Interviewer: The target is a nucleotide-binding universal stress protein of the UspA family from Lentzea, possibly just one domain.

Target sequence: MRTPVILVGVDGSAESRAALRWAVEEAPRRGARVEAVLSYHRGPAVVPAVPMGLNPYGEMPHRHPARELHEAVRQVRATVPNAADVAECVVVGDAARQLVEASKHAALLVIGTRGRGAVREFLSQGVAAHCLRHAECPVVVVPPTAGR

Starting binder: MREEFEKKVREVLKEAEEELKGEKNLSILNFRLRMKVYDRLLKKEDLSDEEREEINEIAEDVIEEILRRRQ

Computed backbone of the complex, before any changes:
């Protein structure tokens, strides 16, 4: 028995949080697992030779993308009664390419949009346009107001 | 605790790599390996934000090693 996967692209925006909320609410109806993907680029191959040497107090001055994703998931789940669990995946790479590859094994890909006029601009540019052209599963586009 | 997390991450990824030895698409391999770390280490434990970051940082490094070997 294979549990269907609802795949969600997350980038920290309000739009992606609306998409995540939709997925968390929909997953129980389908008996599905939610997998949230945040894609990022590791900076130039500047790896500190001494990891603690960048900060004399040993603190990292920036947040890891995994923390950003976890906070987004926690915030969204807090707004949903009996919220589905969300598997959190941070990946290095281009967001559009990573989501398309992951869609090969998903039942549904969920992505957000910026609002009523943004659908046309969204479809002509960026991650969403790539996903709509190339995803290997159905795609749900969630406007910012759908998660109310 | 870093040494303990590294041991756990490497153990999970060693098992996952064997399960996925036939996978030729490196992007799918990357995704599946990260999901294994989540399922085994991040989902089941009550971890602080700092601990979650460290597990993810270690996993990124080990997965990068794995992907380099498979190229």
């Amino acid at each position: 028995m294979r549990t269907p996967v609802i795949l969600v692209g997350v980038d920290g925006s309000a739009e992606s949080r609306a998409a995540l909320r939709w997925a968390v609410e929909e997953a129980p109806r389908r008996g599905a697992r939610v997998e949230a993907v945040l894609s990022y680029h590791r900076g130039p191959a500047v790896v500190p030779a001494v990891p603690m040497g960048l900060n004399p107090y040993g603190e990292m001055p920036h947040r890891h993308p995994a923390r950003e994703l976890h906070e987004a998931v926690r915030q969204v789940r807090a707004t949903v009664p009996n919220a589905a669990d969300v598997a959190e995946c941070v990946v290095v790479g281009d967001a559009a390419r990573q989501l398309v590859e992951a869609s090969k094994h998903a039942a549904l890909l969920v992505i957000g949009t910026r609002g009523r006029g943004a659908v046309r601009e969204f479809l002509s540019q960026g991650v969403a346009a790539h996903c709509l052209r190339h995803a290997e599963c159905p795609v749900v586009v969630v406007p910012p107001t759908a998660g109310r | 605790m870093r040494e303990e997390f590294e041991k756990k991450v490497r153990e999970v990824l060693k098992e996952a790599e064997e399960e996925l030895k036939g996978e030729k698409n490196l992007s799918i391999l990357n995704f599946r390996l990260r999901m294994k770390v989540y399922d085994r280490l991040l989902k089941k434990e009550d971890l602080s934000d700092e601990e979650r970051e460290e597990i993810n940082e270690i996993a990124e490094d080990v997965i990068e090693e794995i992907l380099r070997r498979r190229q």

How does this design sit?

Designer: Binder helix 2 lies along a target strand, with F31, R34, M35 and Y38 covering the target's V86 to V91, and F31 also reaching V37 and A102. Binder helix 3 rests against the target's H64, A66, R67 and H70, its acidic residues pairing with R42 and R67. All structures and outcomes here are computed predictions, with nothing measured in an assay.

Interviewer: With that as the baseline, what about Y38F+E60Y?

Designer: It ranks worse. Binder Y38 hydrogen-bonds to the backbone of target V86, which phenylalanine cannot do, while E60 only grazes target Y40, R42 and V90. The mutant has no reliable placement, so the cause is uncertain.

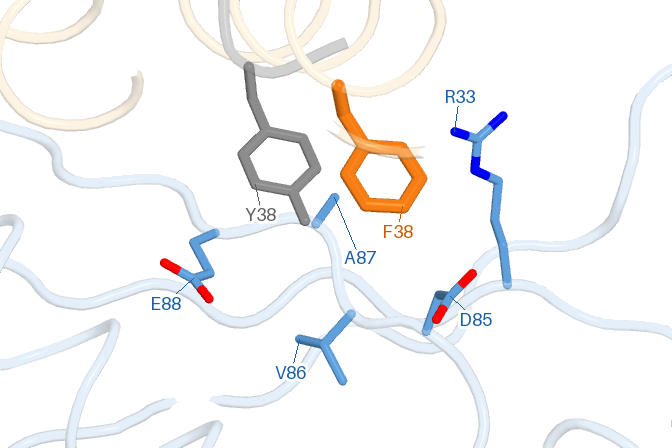
Y38F near target D85 to E88, with the old side chain gray, the new one orange and target residues blue. Here and below, any dashes link polar atoms that lie close in one sampled model; the discussion ignores those that don't recur across predictions.

Interviewer: And D49G+E50L, in helix 3?

Designer: Computed binding goes down, with no dependable pose. Both binder acids sit by target R67, E50 forming a salt bridge. Removing them may cost that attraction, and glycine tends to loosen helices.

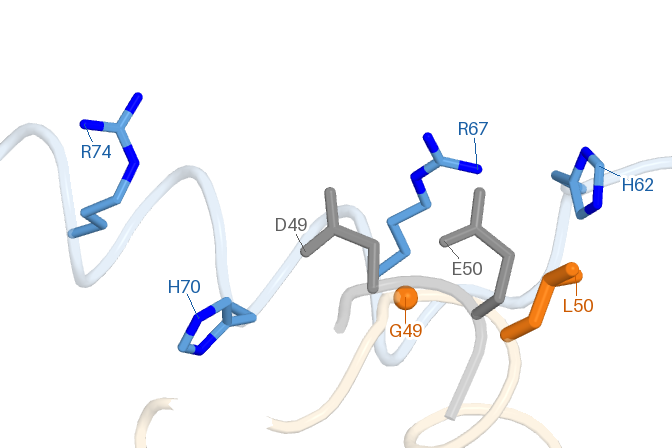
D49G+E50L near target R67, H70 and R74.

Interviewer: What does R32Y+E50V do?

Designer: The modelled interaction gets weaker. Binder R32 only brushes target H105, while valine cannot keep E50's salt bridge to target R67. That loss is a plausible cause, but the new contacts are unresolved.

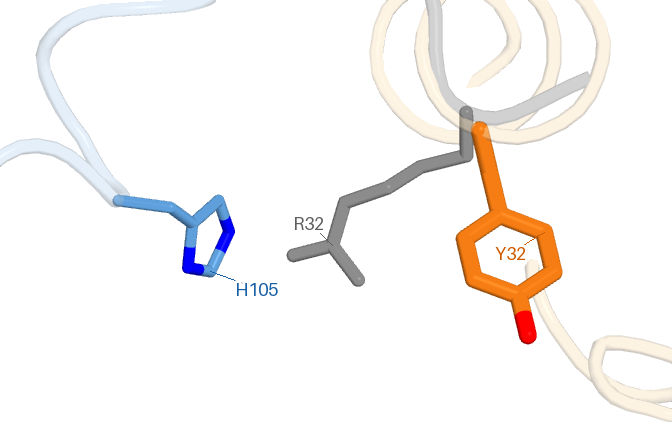
R32Y, overlaid on the earlier pose, near target H105.

Interviewer: How does F31V+R52H fare?

Designer: It is predicted to diminish binding. Binder F31 nestles against target V37, C89 and A102, and R52 leans on target H70. The shorter replacements may fall short of these surfaces, though the mutant finds no clear position.

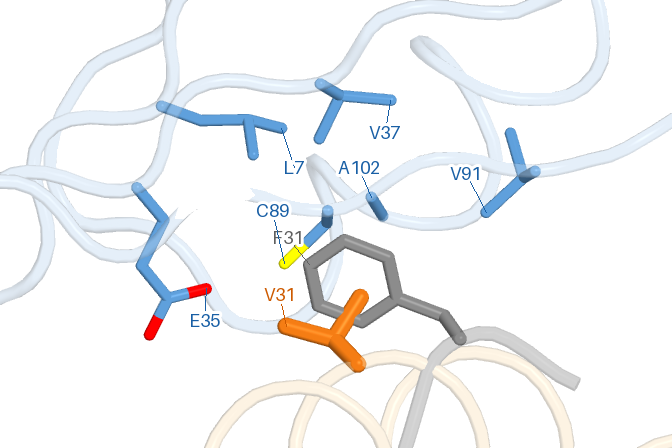
F31V among target V37, C89 and A102.

Interviewer: Take Y38L+K43L+E60Y.

Designer: This ranks worse, and its docking is uncertain. The leucines remove the binder's ring over target V86 to E88 and its salt bridge to target D85. Either could matter, as could the bulkier Y60.

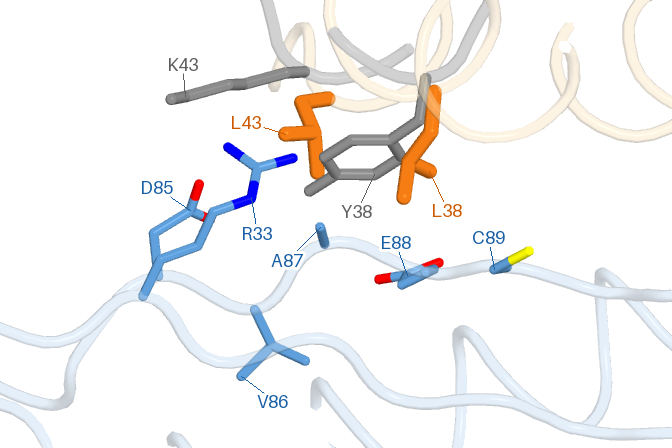
Y38L+K43L, overlaid on the earlier pose, near target R33 and D85 to C89.

Interviewer: What about F31R+Y38K+D39Y?

Designer: The combination is predicted to be damaging. Helix 2 trades its interface rings for positive charges and gives up D39's salt bridge to target R33. Without a trustworthy pose, no single substitution can be blamed.

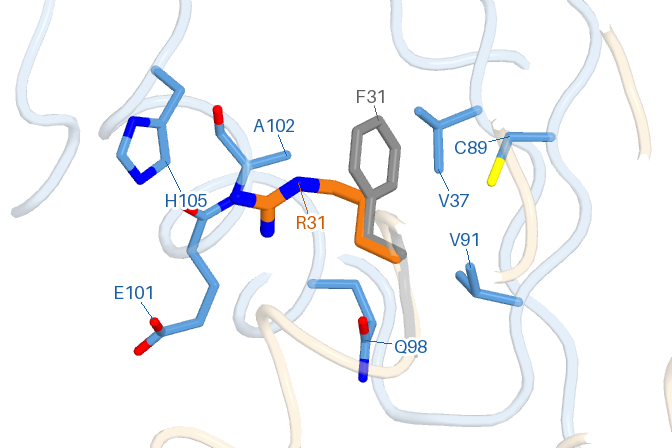
F31R, overlaid on the earlier pose, near target C89, E101 and A102.

Interviewer: And K43E+E50P?

Designer: Predicted binding goes down, with no settled pose. Binder K43 pairs with target D85 but lies near the like-charged R33, so reversing its charge could cut both ways. Proline removes E50's bridge to target R67 and may distort helix 3.

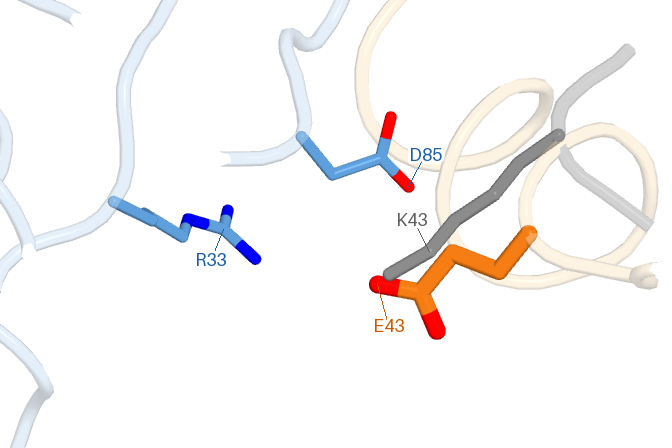
K43E beside target R33 and D85.

Interviewer: What comes of F31L+Y38E?

Designer: A weaker modelled interaction, again without a firm placement. Leucine offers target C89 and A102 less surface than phenylalanine, and glutamate replaces a ring with a charge near target D85 and E88, where repulsion is plausible.

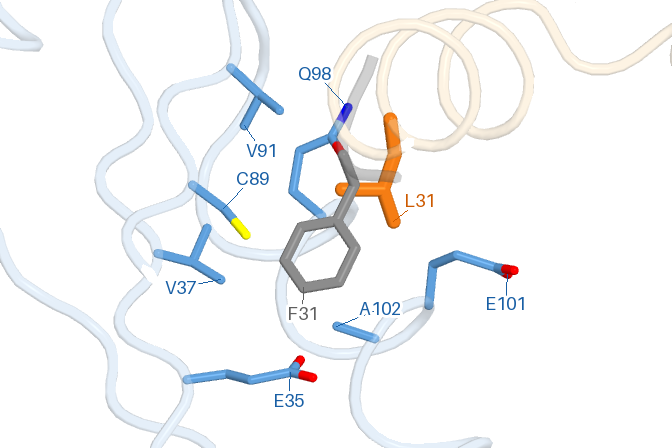
F31L near target V37, C89 and A102.

Interviewer: How about F31R+Y38W?

Designer: It ranks far better and becomes the baseline. Binder R31 still lies against target C89 and A102 and adds a salt bridge to target E35. W38 covers target A87 and E88 without tyrosine's backbone hydrogen bond. Elsewhere, binder S27 and N30 gain hydrogen bonds to target R97 and the V92 backbone, while the salt bridges from binder D39 and K43 lapse. R31 also appeared in a poorer mutant, so its company seems to matter.

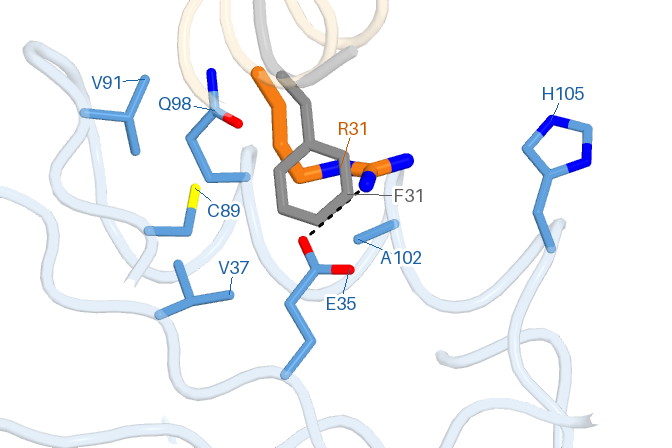
F31R near target E35, C89 and A102.

Interviewer: From there, N25L+R31F+R34E?

Designer: Computed binding drops sharply, and no convincing pose remains. Loop residue N25 had hydrogen-bonded to target E101, and binder R31 had paired with target E35. Binder R34 had lain along target V90 and V91, bonding to the V90 backbone, a role glutamate probably fills poorly.

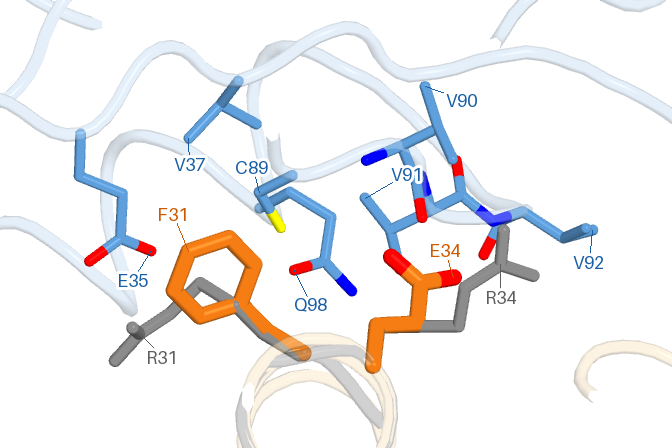
R31F+R34E, overlaid on the earlier pose, near target E35 and C89 to V92.

Interviewer: What happens with R32K+W38H+N56L?

Designer: The modelled interaction gets much weaker, and the binder shifts. Its K32 has no steady partner. H38 hydrogen-bonds to target D85 and touches A87 but leaves E88, while L56 moves from target A66 to H70. The hydrogen bonds from binder S27 and N30 go too. The smaller ring may seat helix 2 less well.

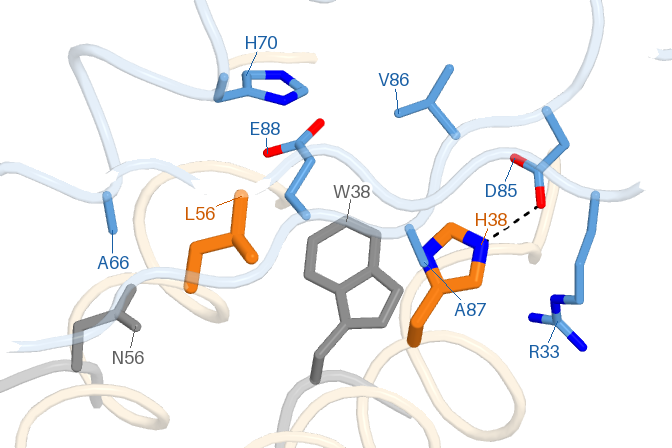
W38H+N56L near target A66, H70 and D85 to E88.

Interviewer: And R31F+E57D?

Designer: This is predicted to boost binding, and it becomes the baseline. Binder F31 gives up the salt bridge to target E35 but spreads across C89, E101, A102 and H105. The shorter binder D57 keeps touching target H64 and adds a hydrogen bond to it. Binder S27 switches its hydrogen bond from target R97 to E101. Either substitution could carry the gain, but F31 evidently can work alongside W38.

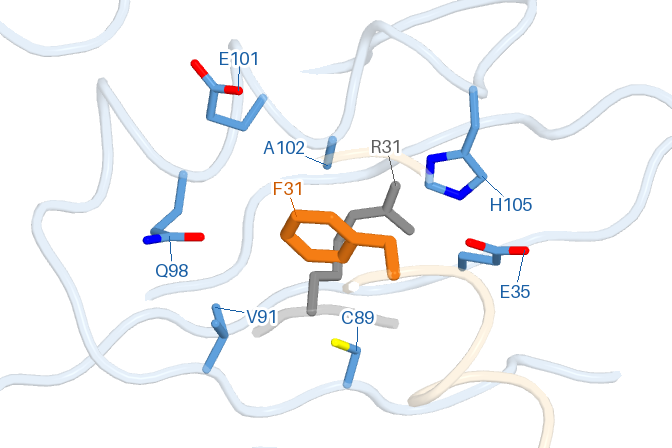
R31F among target C89, E101, A102 and H105.

Interviewer: What of N25Q+R34L+R52W?

Designer: It ranks far worse, with no credible pose. Binder N25 hardly reaches target K104, so the other substitutions seem likelier causes. Leucine cannot make R34's hydrogen bond to the target's V90 backbone, and tryptophan may not reproduce R52's hydrogen bond to target H70.

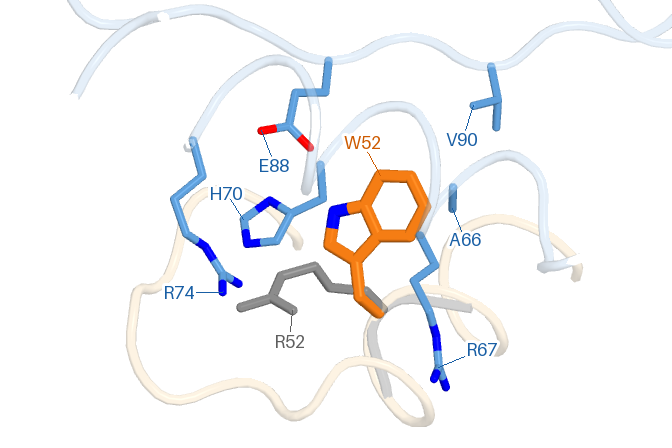
R52W, overlaid on the earlier pose, near target R67, H70 and R74.

Interviewer: Consider R34K+E50M+D57F.

Designer: That is predicted to be very damaging. Binder K34 keeps the backbone bond to target V90 and contact with V91 but loses C89. Neither M50 nor F57 finds a stable partner, where the acids had engaged target R67 and H64. Hydrophobic side chains seem ill suited to those polar spots.

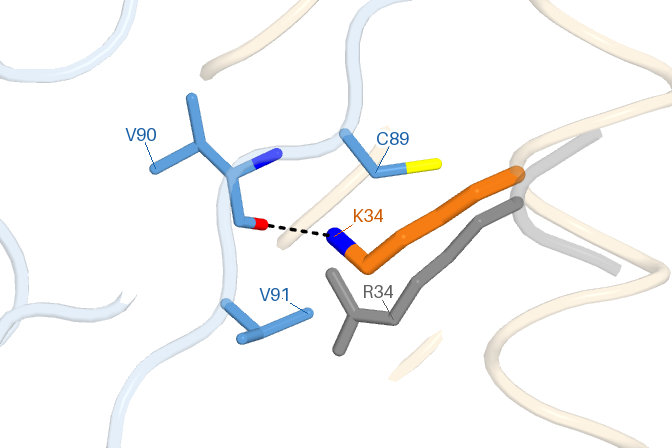
R34K beside target C89, V90 and V91.

Interviewer: How does N25Y+R32Y do?

Designer: Computed binding goes down steeply, and the placement becomes unreliable. Binder N25 merely skims target K104, and R32 rests against target R2 despite their like charges. These contacts do not readily explain so large a drop.

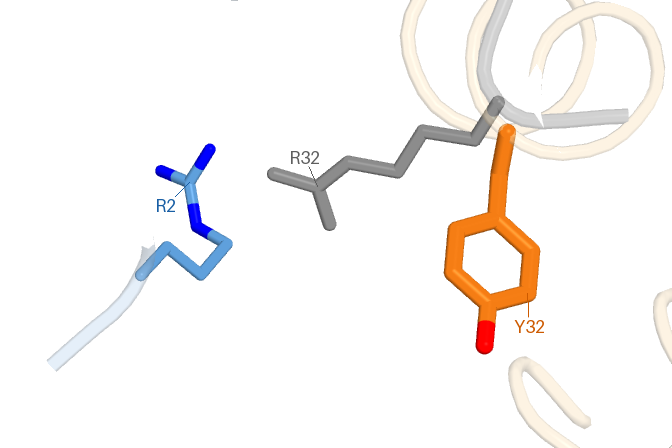
R32Y, overlaid on the earlier pose, beside target R2.

Interviewer: And R52G+D61E?

Designer: The modelled interaction gets far weaker, with no assured pose. Glycine removes the binder side chain that touches and hydrogen-bonds to target H70. Binder E61 keeps the charge D61 used to pair with target R42, so R52G looks likelier to be responsible, though it is not isolated.

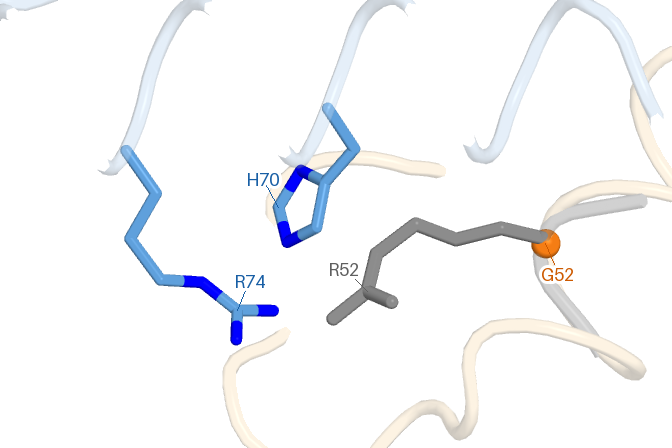
R52G, overlaid on the earlier pose, near target H70 and R74.

Interviewer: What about M35E+N56H+A59S?

Designer: It is predicted to be advantageous and becomes the baseline. Binder M35 had lain against target E35 and C89. The new glutamate leaves C89 but forms a salt bridge with target R2 and a hydrogen bond with H105, which may outweigh its closeness to the target's own E35. Binder H56 keeps asparagine's contacts with target A66 and V90, S59 makes no lasting contact, and W38 now reaches target V86. The credit belongs to the set.

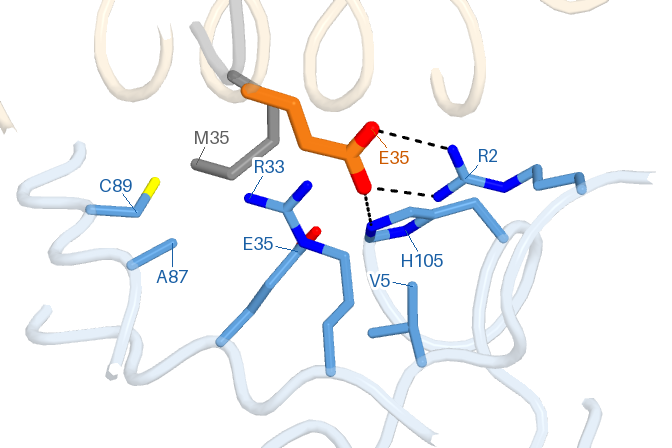
M35E near target R2, E35 and H105.

Interviewer: What follows from N25I+R34I+E53F?

Designer: It is predicted to diminish binding greatly. Binder I25 still only grazes target K104. I34 retains target C89 but loses V91 and the V90 backbone bond. F53 lies against target H64, A66 and R67 without the salt bridge to R67, and binder E35 loses its bond to target H105. Added hydrophobic surface apparently does not make up for these polar links.

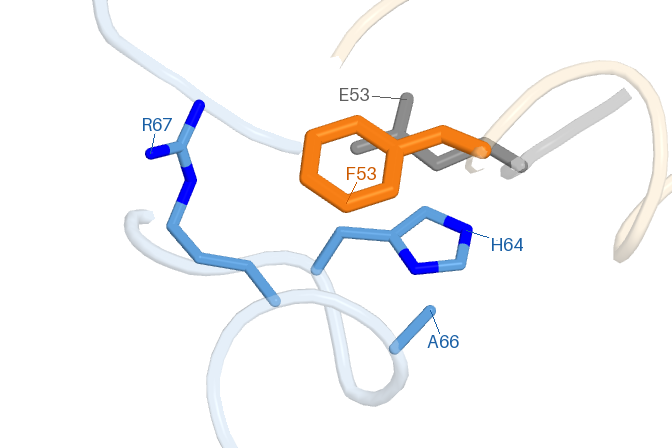
E53F beside target H64, A66 and R67.

Interviewer: And R32L+R52I+D61V?

Designer: It ranks far worse, with no well-defined pose. The replaced binder residues had met target R2, H70 and R42, respectively. Hydrocarbon side chains can supply neither the hydrogen bond to H70 nor the salt bridge to R42, which may explain the fall.

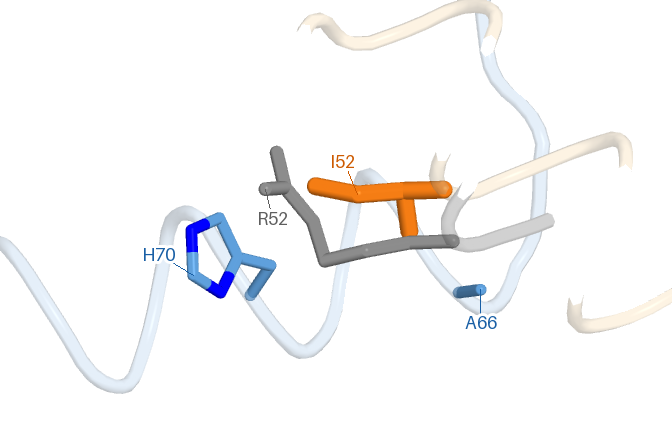
R52I near target A66 and H70.

Interviewer: Which design comes out best overall?

Designer: The one carrying M35E+Y38W+N56H+E57D+A59S, with position 31 back at phenylalanine. It ranks far better than the start, and its predicted interface is confident.

Its sequence: MREEFEKKVREVLKEAEEELKGEKNLSILNFRLREKVWDRLLKKEDLSDEEREEIHDISEDVIEEILRRRQ

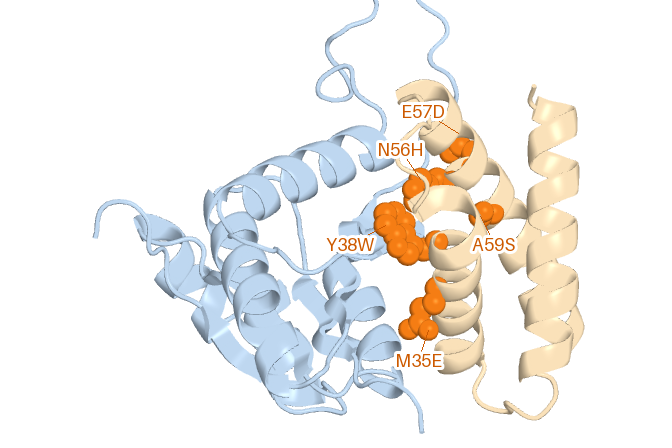
The whole final complex, target pale blue and binder pale orange, with side chains that differ from the start as orange spheres.

Interviewer: So what does this target want from a binder?

Designer: On binder helix 2, the predictions favor large side chains over the target strand: tryptophan at 38 covering V86 to E88, and phenylalanine at 31 against C89, A102 and H105, though arginine also serves there alongside W38. They favor arginine at 34 for the target's V90 backbone, and accommodate glutamate at 35 reaching target R2 and H105. Binder D39 and K43 complement target R33 and D85.

On helix 3, they favor acids at 49, 50 and 53 facing target R67, aspartate at 57 for target H64 and at 61 for target R42, and arginine at 52 for target H70.

They disfavor smaller side chains at binder positions 31 and 38, replacing R34 or R52, trading the helix 3 acids for hydrophobic residues, and putting glycine or proline in that helix. Since every mutant combines substitutions, these preferences remain inferences.